# Reshaping a minibinder against a DUF1987 protein

The surface we are looking at belongs to a DUF1987 domain-containing protein from Bacteroidales. It consists of a helix bearing tyrosines, small residues and a lysine, a neighbouring helix rich in acidic side chains, and the loops leading into both.

The target sequence: MKPLHIKARKDSPEISFDPNSGSFYLIGVSHPENVTTFYEPVLKWFLDFKDEIEKNGLGSQDKEITLRFFFKYINSASYKYMVTLFQLLQELFEIGVKIKIVWNYEPGDEDMAESGFELVEYSGLKAPFVCEESEELI

The starting minibinder, 74 residues long: NEKAIEEEKKYLGLDLETVKIRLSLMRKLAGEAGNAGKMQETVDEAEENPGYVSFDWLDEKISEFRKVLRKLKQ

Computed backbone of the complex, before any changes:
Amino acid sequence: MKPLHIKARKDSPEISFDPNSGSFYLIGVSHPENVTTFYEPVLKWFLDFKDEIEKNGLGSQDKEITLRFFFKYINSASYKYMVTLFQLLQELFEIGVKIKIVWNYEPGDEDMAESGFELVEYSGLKAPFVCEESEELI
Amino acid sequence: NEKAIEEEKKYLGLDLETVKIRLSLMRKLAGEAGNAGKMQETVDEAEENPGYVSFDWLDEKISEFRKVLRKLKQ
């Protein structure tokens, strides 16, 4: 699967999905002017990734995936796509992909931490999930 | 094709669900603030009519609730 990389902008996060390294992340601020145009390619990438694994088997993805989220801010329109993305992550987990999710929040930003737990609750995510307080991401 | 259409519908129809999830967050924030009466009333009114709740309104109210909570924790 070809990696996805989207450069950070003032109002949209950096996104990097690399199956070969197993390092996936979304980092920054999310309130893009056109949320649909920004996030539909991201969802399409994950749908294609799932299809690749279903077609070629788990041996095509032997690296454990660590998917990191670190939003300094996220608006409701972007959050809608996070709900969908978490549902897709659960589907990947159910077909046997080794995936771990790390939801990061800044010190003192407990409502961002709650936003992560709400995503788990509503999506039905059963994959390993950790909510971490972090000042910076790698 | 029928599977692809069904999956597309699954992922496109989450506006109302997102409203409900974000209102649930607001209720938790109101609880942490000791159920400050105006915050609770705001959530109650929105939950009665979630179809009238916009994402912009949610973003504004969540920001207001966060400000209240930060002051209480100082």

The binder laid its second helix across both target helices, from Y79 and K80 to the acidic stretch around E118. Its fourth helix ran from target S76 to D109, E110 and D111. Every structure and binding effect here was inferred by computation, and none was measured. In each round, a script mutated the best design so far, which I'll call the incumbent.

## Round 1: A4K/L29V

The A4K/L29V variant, modelled with the target, was seemingly a stronger binder, and it became the incumbent. Binder position 4, in the first helix, had no steady contact before or after. In the second helix, L29 had rested against target D111, which the shorter valine only grazed. Binder I21 traded target V83 for E118, and binder E32 no longer sat near target E114. Less repulsion may have helped, but neither mutation was tested alone.

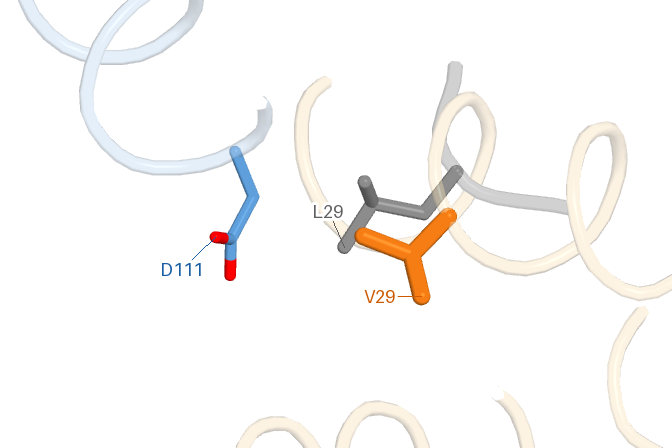
L29V beside target D111, with the old side chain in gray, the new one in orange and target residues in blue. The close-ups each come from a single predicted structure, whose polar contacts are dashed; some don't hold up in repeat predictions, and the text doesn't count them.

## Round 2: L14E/E17T/E32H/R66T

The predicted effect of L14E/E17T/E32H/R66T on binding was strongly negative. The variant had no reliable placement, so we know only the old contacts: binder L14 on target K80 and T84, E17 on target Y122, and R66 paired with target D109 and D111. Position 32 had no steady partner. Threonine cannot form arginine's salt bridges, one plausible cost among several.

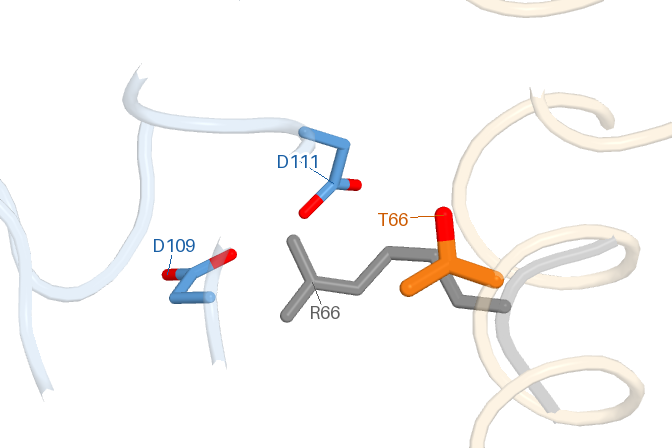
R66T with target D109 and D111, the variant laid onto the earlier design's pose.

## Round 3: R22K/S24R/K28R/K73L

The bottom line on R22K/S24R/K28R/K73L was poorer predicted binding. Binder R22 had hydrogen-bonded to target S76 and the backbone of I74. Lysine, lacking arginine's broad array of donors, stayed in contact but made neither bond. Binder R24 gained a salt bridge to target E118 while position 28 lost one, and L73 gave up the bridge to target E110.

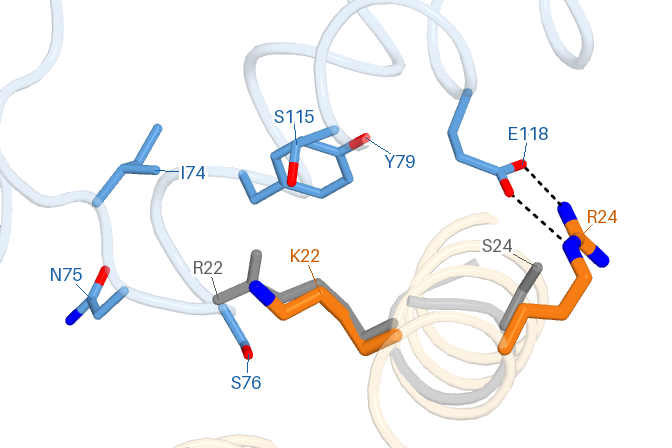
R22K and S24R with target I74, S76, Y79 and E118.

## Round 4: L25E

For the mutation L25E, the computed call was much weaker binding than the incumbent's. In the binder's second helix, leucine had lain against target D111 and E114. Glutamate exchanged that for a hydrogen bond to target S115, and binder R66 lost its bridge to target D109. In this background, the new bond apparently did not repay placing an acid among acids.

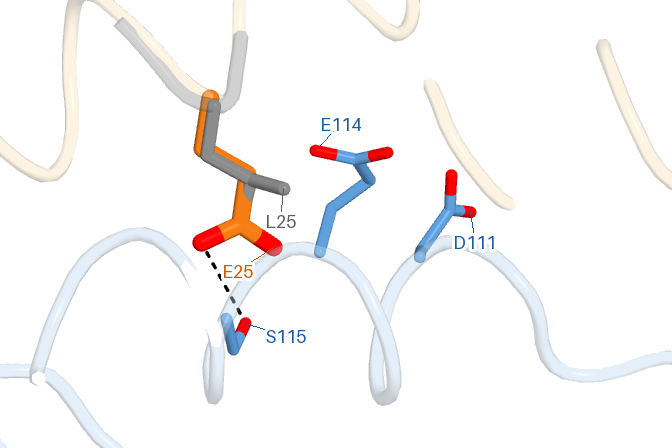
L25E with target D111, E114 and S115.

## Round 5: K4V/R22F

Modelled with the target, K4V/R22F looked like a far weaker binder, with no dependable pose. Binder K4 had held no steady contact, so suspicion fell on position 22. Phenylalanine might still lean on target Y79, but its ring cannot donate arginine's hydrogen bonds to I74 and S76.

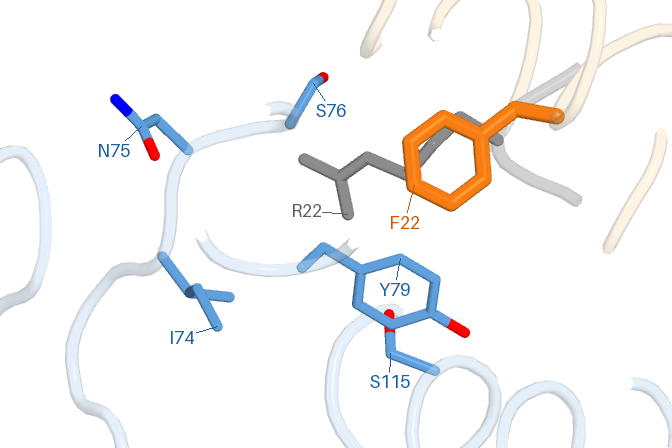
R22F with target I74, S76 and Y79.

## Round 6: K10R/E17A/L25F/F55L

K10R/E17A/L25F/F55L had a large negative effect on predicted binding. In the binder's fourth helix, F55 had covered target S76, A77 and K80, and leucine reached only the first two. Binder F25 kept target D111 but lost E114, A17 still met target Y122, and R10 merely brushed the surface. Reduced packing at 25 and 55 was a reasonable suspect.

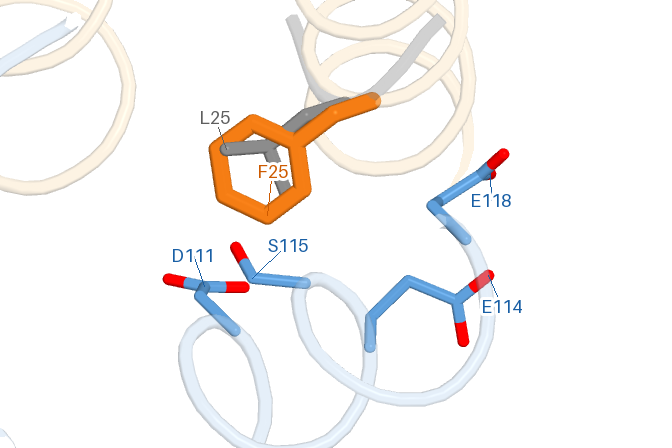
L25F with target D111, E114, S115 and E118.

## Round 7: F55P

The verdict on F55P was much poorer predicted binding, and the complex could not be placed with confidence. Proline removed the ring that had covered target S76, A77 and K80. It also lacks a backbone amide hydrogen, so it may have disturbed the binder's helix too.

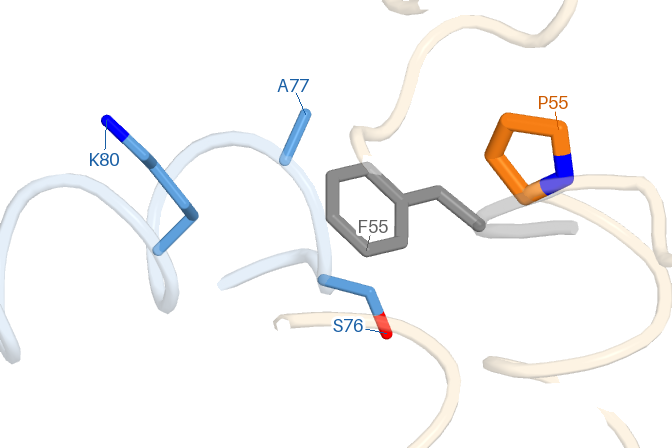
F55P with target S76, A77 and K80.

## Round 8: E17F/R66N

With E17F/R66N, binding was computed to weaken relative to the incumbent. Binder F17 kept target Y122 and added V83, but the short, neutral N66 lost both salt bridges to target D109 and D111. Binder L14 also slipped off target T84. The added packing seemingly failed to cover those losses.

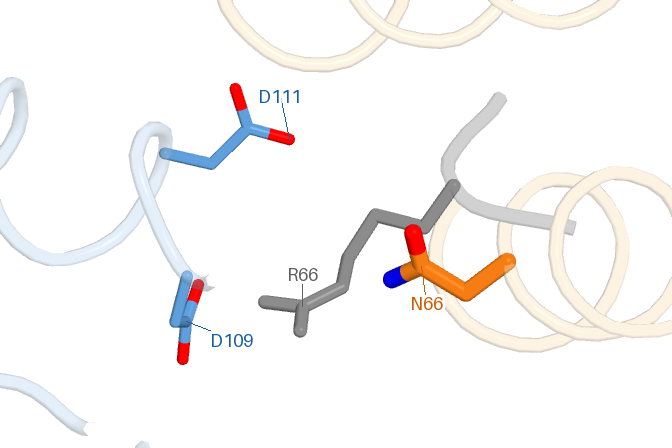
R66N with target D109 and D111.

## Round 9: E17N/L25M/F55W/R66F

The modelled E17N/L25M/F55W/R66F variant appeared to bind far more weakly. All four binder positions had touched the target, at Y122, the acidic patch and the surface around A77. Position 66 again lost its charge, but without a trustworthy pose the damage could not be apportioned.

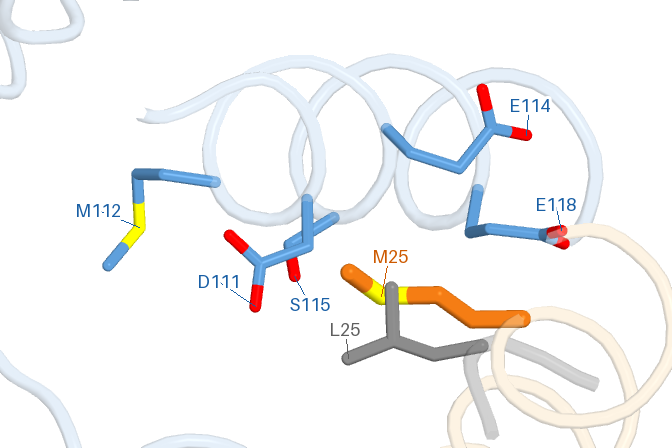
L25M with target D111, E114 and S115, the variant overlaid on the earlier design's pose.

## Round 10: E32L

The effect of E32L on predicted binding was positive, and it joined A4K/L29V in the incumbent. Neither side chain at this second-helix position touched the target steadily. Elsewhere, binder I21 regained target V83, and K28 gained a salt bridge to target E121. Removing a negative charge near an acidic surface may have helped, as may leucine's preference for helices.

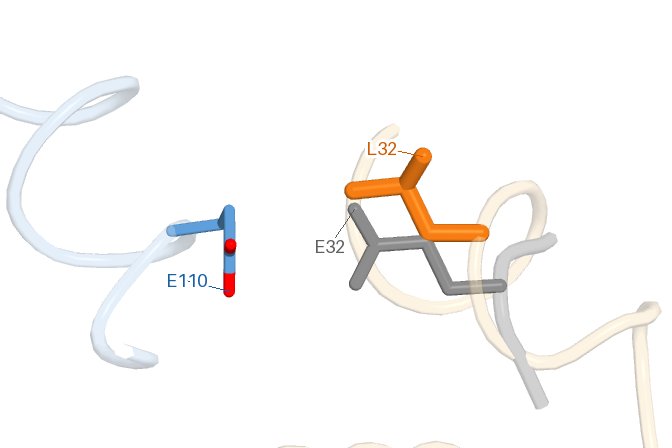
E32L with target E110.

## Round 11: E17W/S24R/K28H/R66K

E17W/S24R/K28H/R66K came down to poorer predicted binding. Binder K28 had bridged to target E114, E118 and E121, whereas histidine, shorter and mostly neutral, only skimmed D111. Binder K66 touched target D111 without arginine's salt bridges, suggesting that charge alone was not enough. W17 stayed on target Y122, and R24's new bridge to target E118 apparently did not compensate.

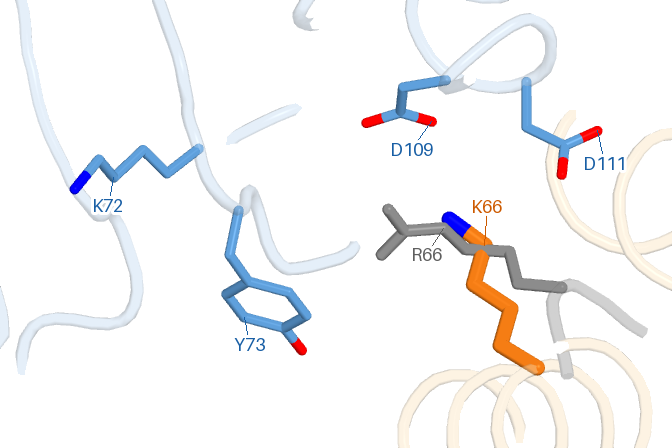
R66K with target K72, Y73, D109 and D111.

## Round 12: E8K/Y11F/L14T/L25E

For E8K/Y11F/L14T/L25E, the computed call was improved binding, and all four mutations entered the incumbent. Binder Y11 had rested on target T84; F11 settled against target L47 and hydrogen-bonded to T84 through its backbone. In the following loop, T14 surrendered most of leucine's contact, while position 8 still had no steady partner.

Binder E25 lay against target E114 and S115 and hydrogen-bonded to S115, despite the nearby charge of D111. Remember that L25E alone had fared very badly. Its value seemingly depended on the rest of the binder, which by now also carried L32.

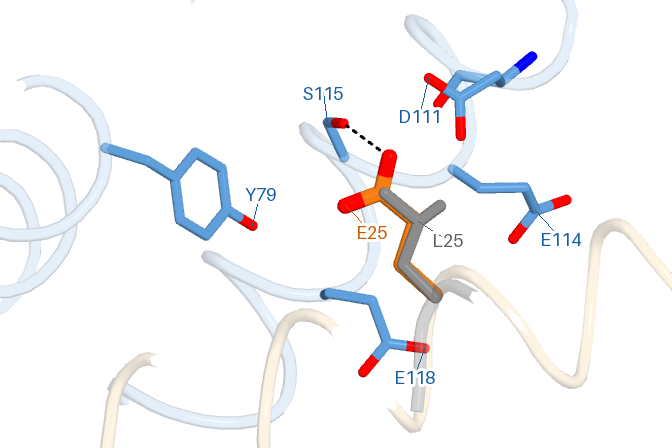
L25E with target Y79, D111, E114, S115 and E118.

## Round 13: E25D

The E25D variant was seemingly a far weaker binder in the model, and it found no reliable pose. Aspartate kept the charge but was one methylene shorter. It may have fallen short of glutamate's hydrogen bond to target S115 while still being repelled by D111.

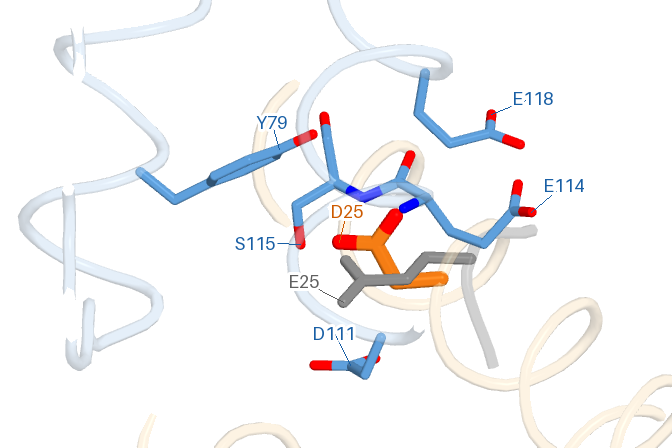
E25D with target D111, E114 and S115, the variant laid onto the earlier design's pose.

## Round 14: K8R/T14Y/I21W/F55N

The computed effect of K8R/T14Y/I21W/F55N on binding was sharply negative, leaving no credible complex. Binder I21 had nestled among target Y79, V83 and Y122, where tryptophan may have been too bulky. Polar N55 could hardly replace phenylalanine's broad face. Positions 8 and 14 had made little contact, but could not be cleared of blame.

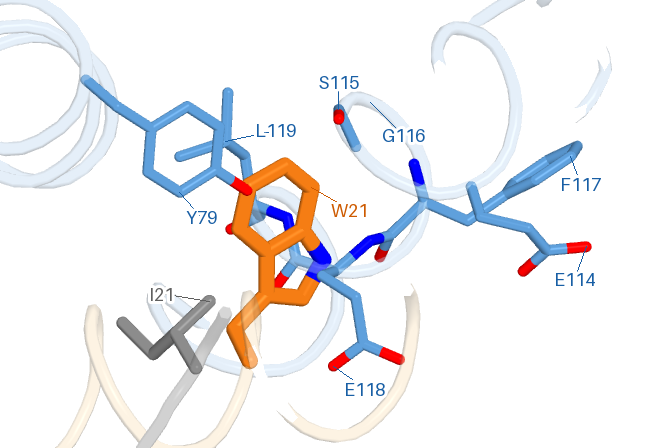
I21W with target Y79, S115, E118 and L119, the variant overlaid on the earlier design's pose.

## Round 15: E25K

The bottom line on E25K was far poorer predicted binding. Yet binder K25 kept the hydrogen bond to target S115 and replaced the repulsion from D111 with a salt bridge and a backbone hydrogen bond. Its packing moved from target E114 and S115 to D111 and E118. These attractive-looking contacts did not explain the result.

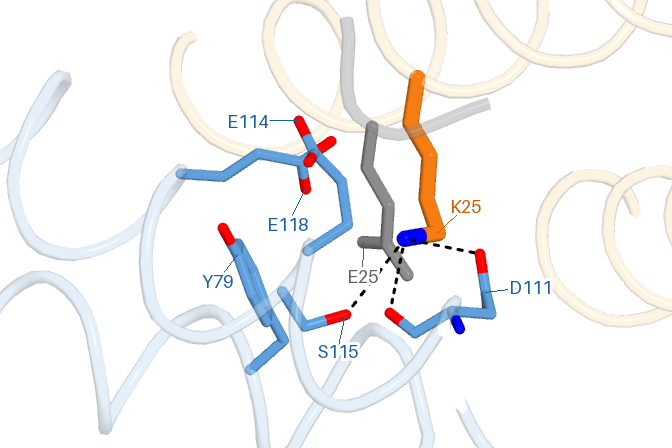
E25K with target D111, E114, S115 and E118.

## Round 16: K8E

With K8E, binding was predicted to fall far below the incumbent's, and no dependable pose emerged. This single reversal showed that binder position 8 mattered despite having no steady contact. Longer-range repulsion, perhaps from target E40, was one possibility. Earlier incumbents had docked with E8, so any such penalty presumably depended on the later mutations.

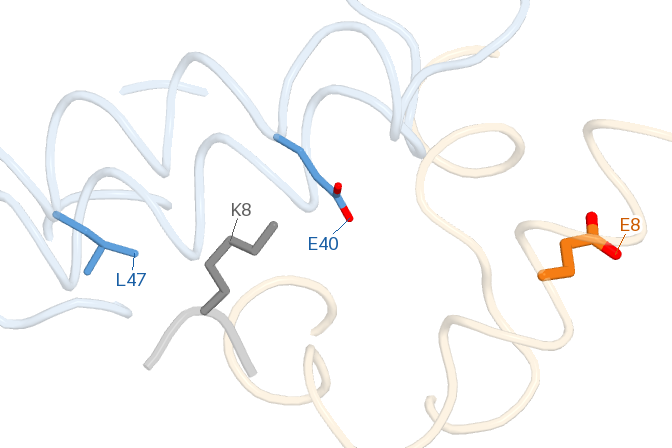
K8E with target E40 and L47, the variant laid onto the earlier design's pose.

## Round 17: K4M/K8Q/E25N/R70Q

Modelled in the complex, K4M/K8Q/E25N/R70Q seemed a much weaker binder. Binder M4 newly touched target D48, and Q8 grazed target E40 and L43. N25 hydrogen-bonded to target D111 instead of S115, while Q70, in the fourth helix, lost a salt bridge to target D109. Shedding three positive charges against an acidic target may have contributed.

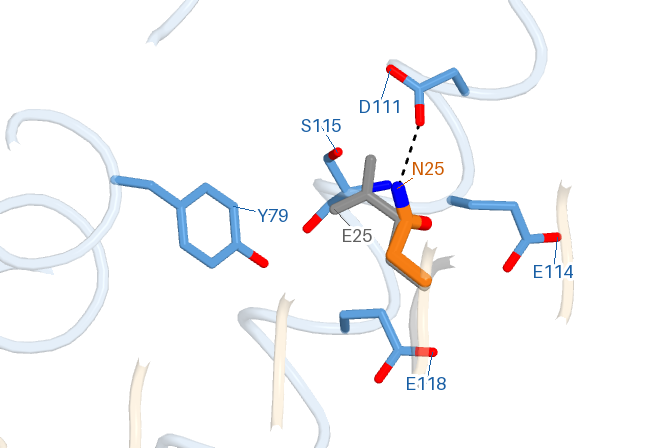
E25N with target D111, E114 and S115.

## Round 18: L12Y/E25R

The expected effect of L12Y/E25R on binding was strongly negative. Binder loop position 12 switched from target Y81 to T84. R25 paired with target D111 but lost the bond to S115, and binder I21, S24 and K28 each lost a contact, hinting that the second helix sat less well.

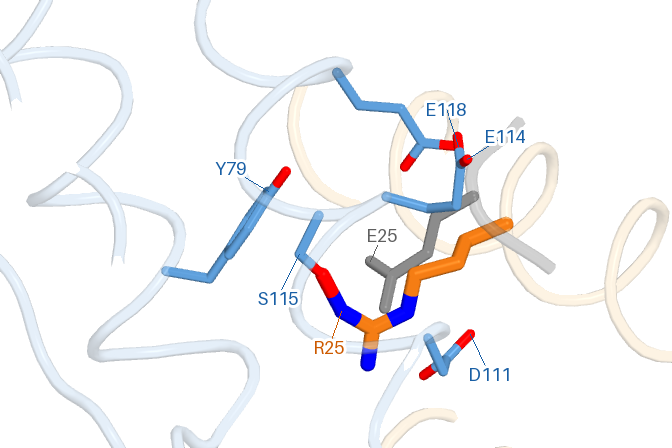
E25R with target D111, E114, S115 and E118.

## A4K/E8K/Y11F/L14T/L25E/L29V/E32L

The best design overall was the incumbent from round 12, which also carried the mutations of rounds 1 and 10. It was predicted to bind far better than the start, with a confidently modelled interface.

Its sequence: NEKKIEEKKKFLGTDLETVKIRLSEMRKVAGLAGNAGKMQETVDEAEENPGYVSFDWLDEKISEFRKVLRKLKQ

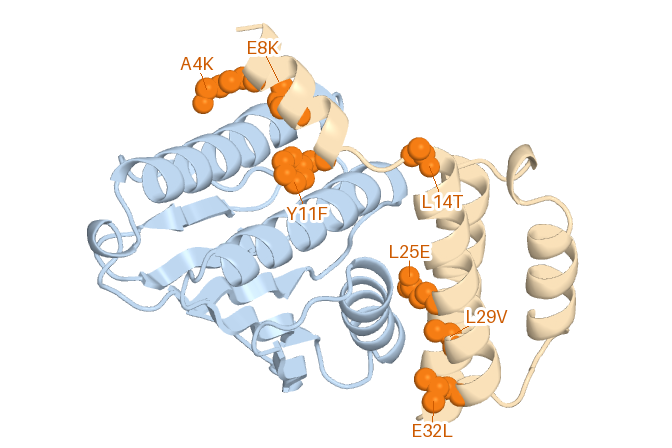
The whole final complex, with the target in pale blue, the binder in pale orange and side chains that differ from the start as orange spheres.

So what did this target want? The predictions favored a hydrophobic centre, with binder I21 among target Y79, V83 and Y122, and binder F55 over target S76, A77 and K80. Beside it, binder R22 and D59 hydrogen-bonded to target S76, and binder D15 paired with target K80. At the edge, binder F11 and L12 met target L47 and Y81. Several of these positions were never varied alone, or at all.

Along the acidic surface, the predictions favored long, positive side chains: binder K28 for target E118 and E121, R66 and R70 for target D109, and K73 for target E110. Binder position 25 was the exception. In the final background, glutamate reaching target S115 beat both aspartate and lysine, although it had lost to leucine earlier.

The predictions argued against glutamate at binder position 32 and, in the final background, at position 8, though neither position touched the target steadily there. They also disfavored proline at 55, and every variant that replaced R22, K28, F55 or R66. Finally, a new salt bridge was no guarantee of better predicted binding, so each mutation had to be judged in the design that carried it.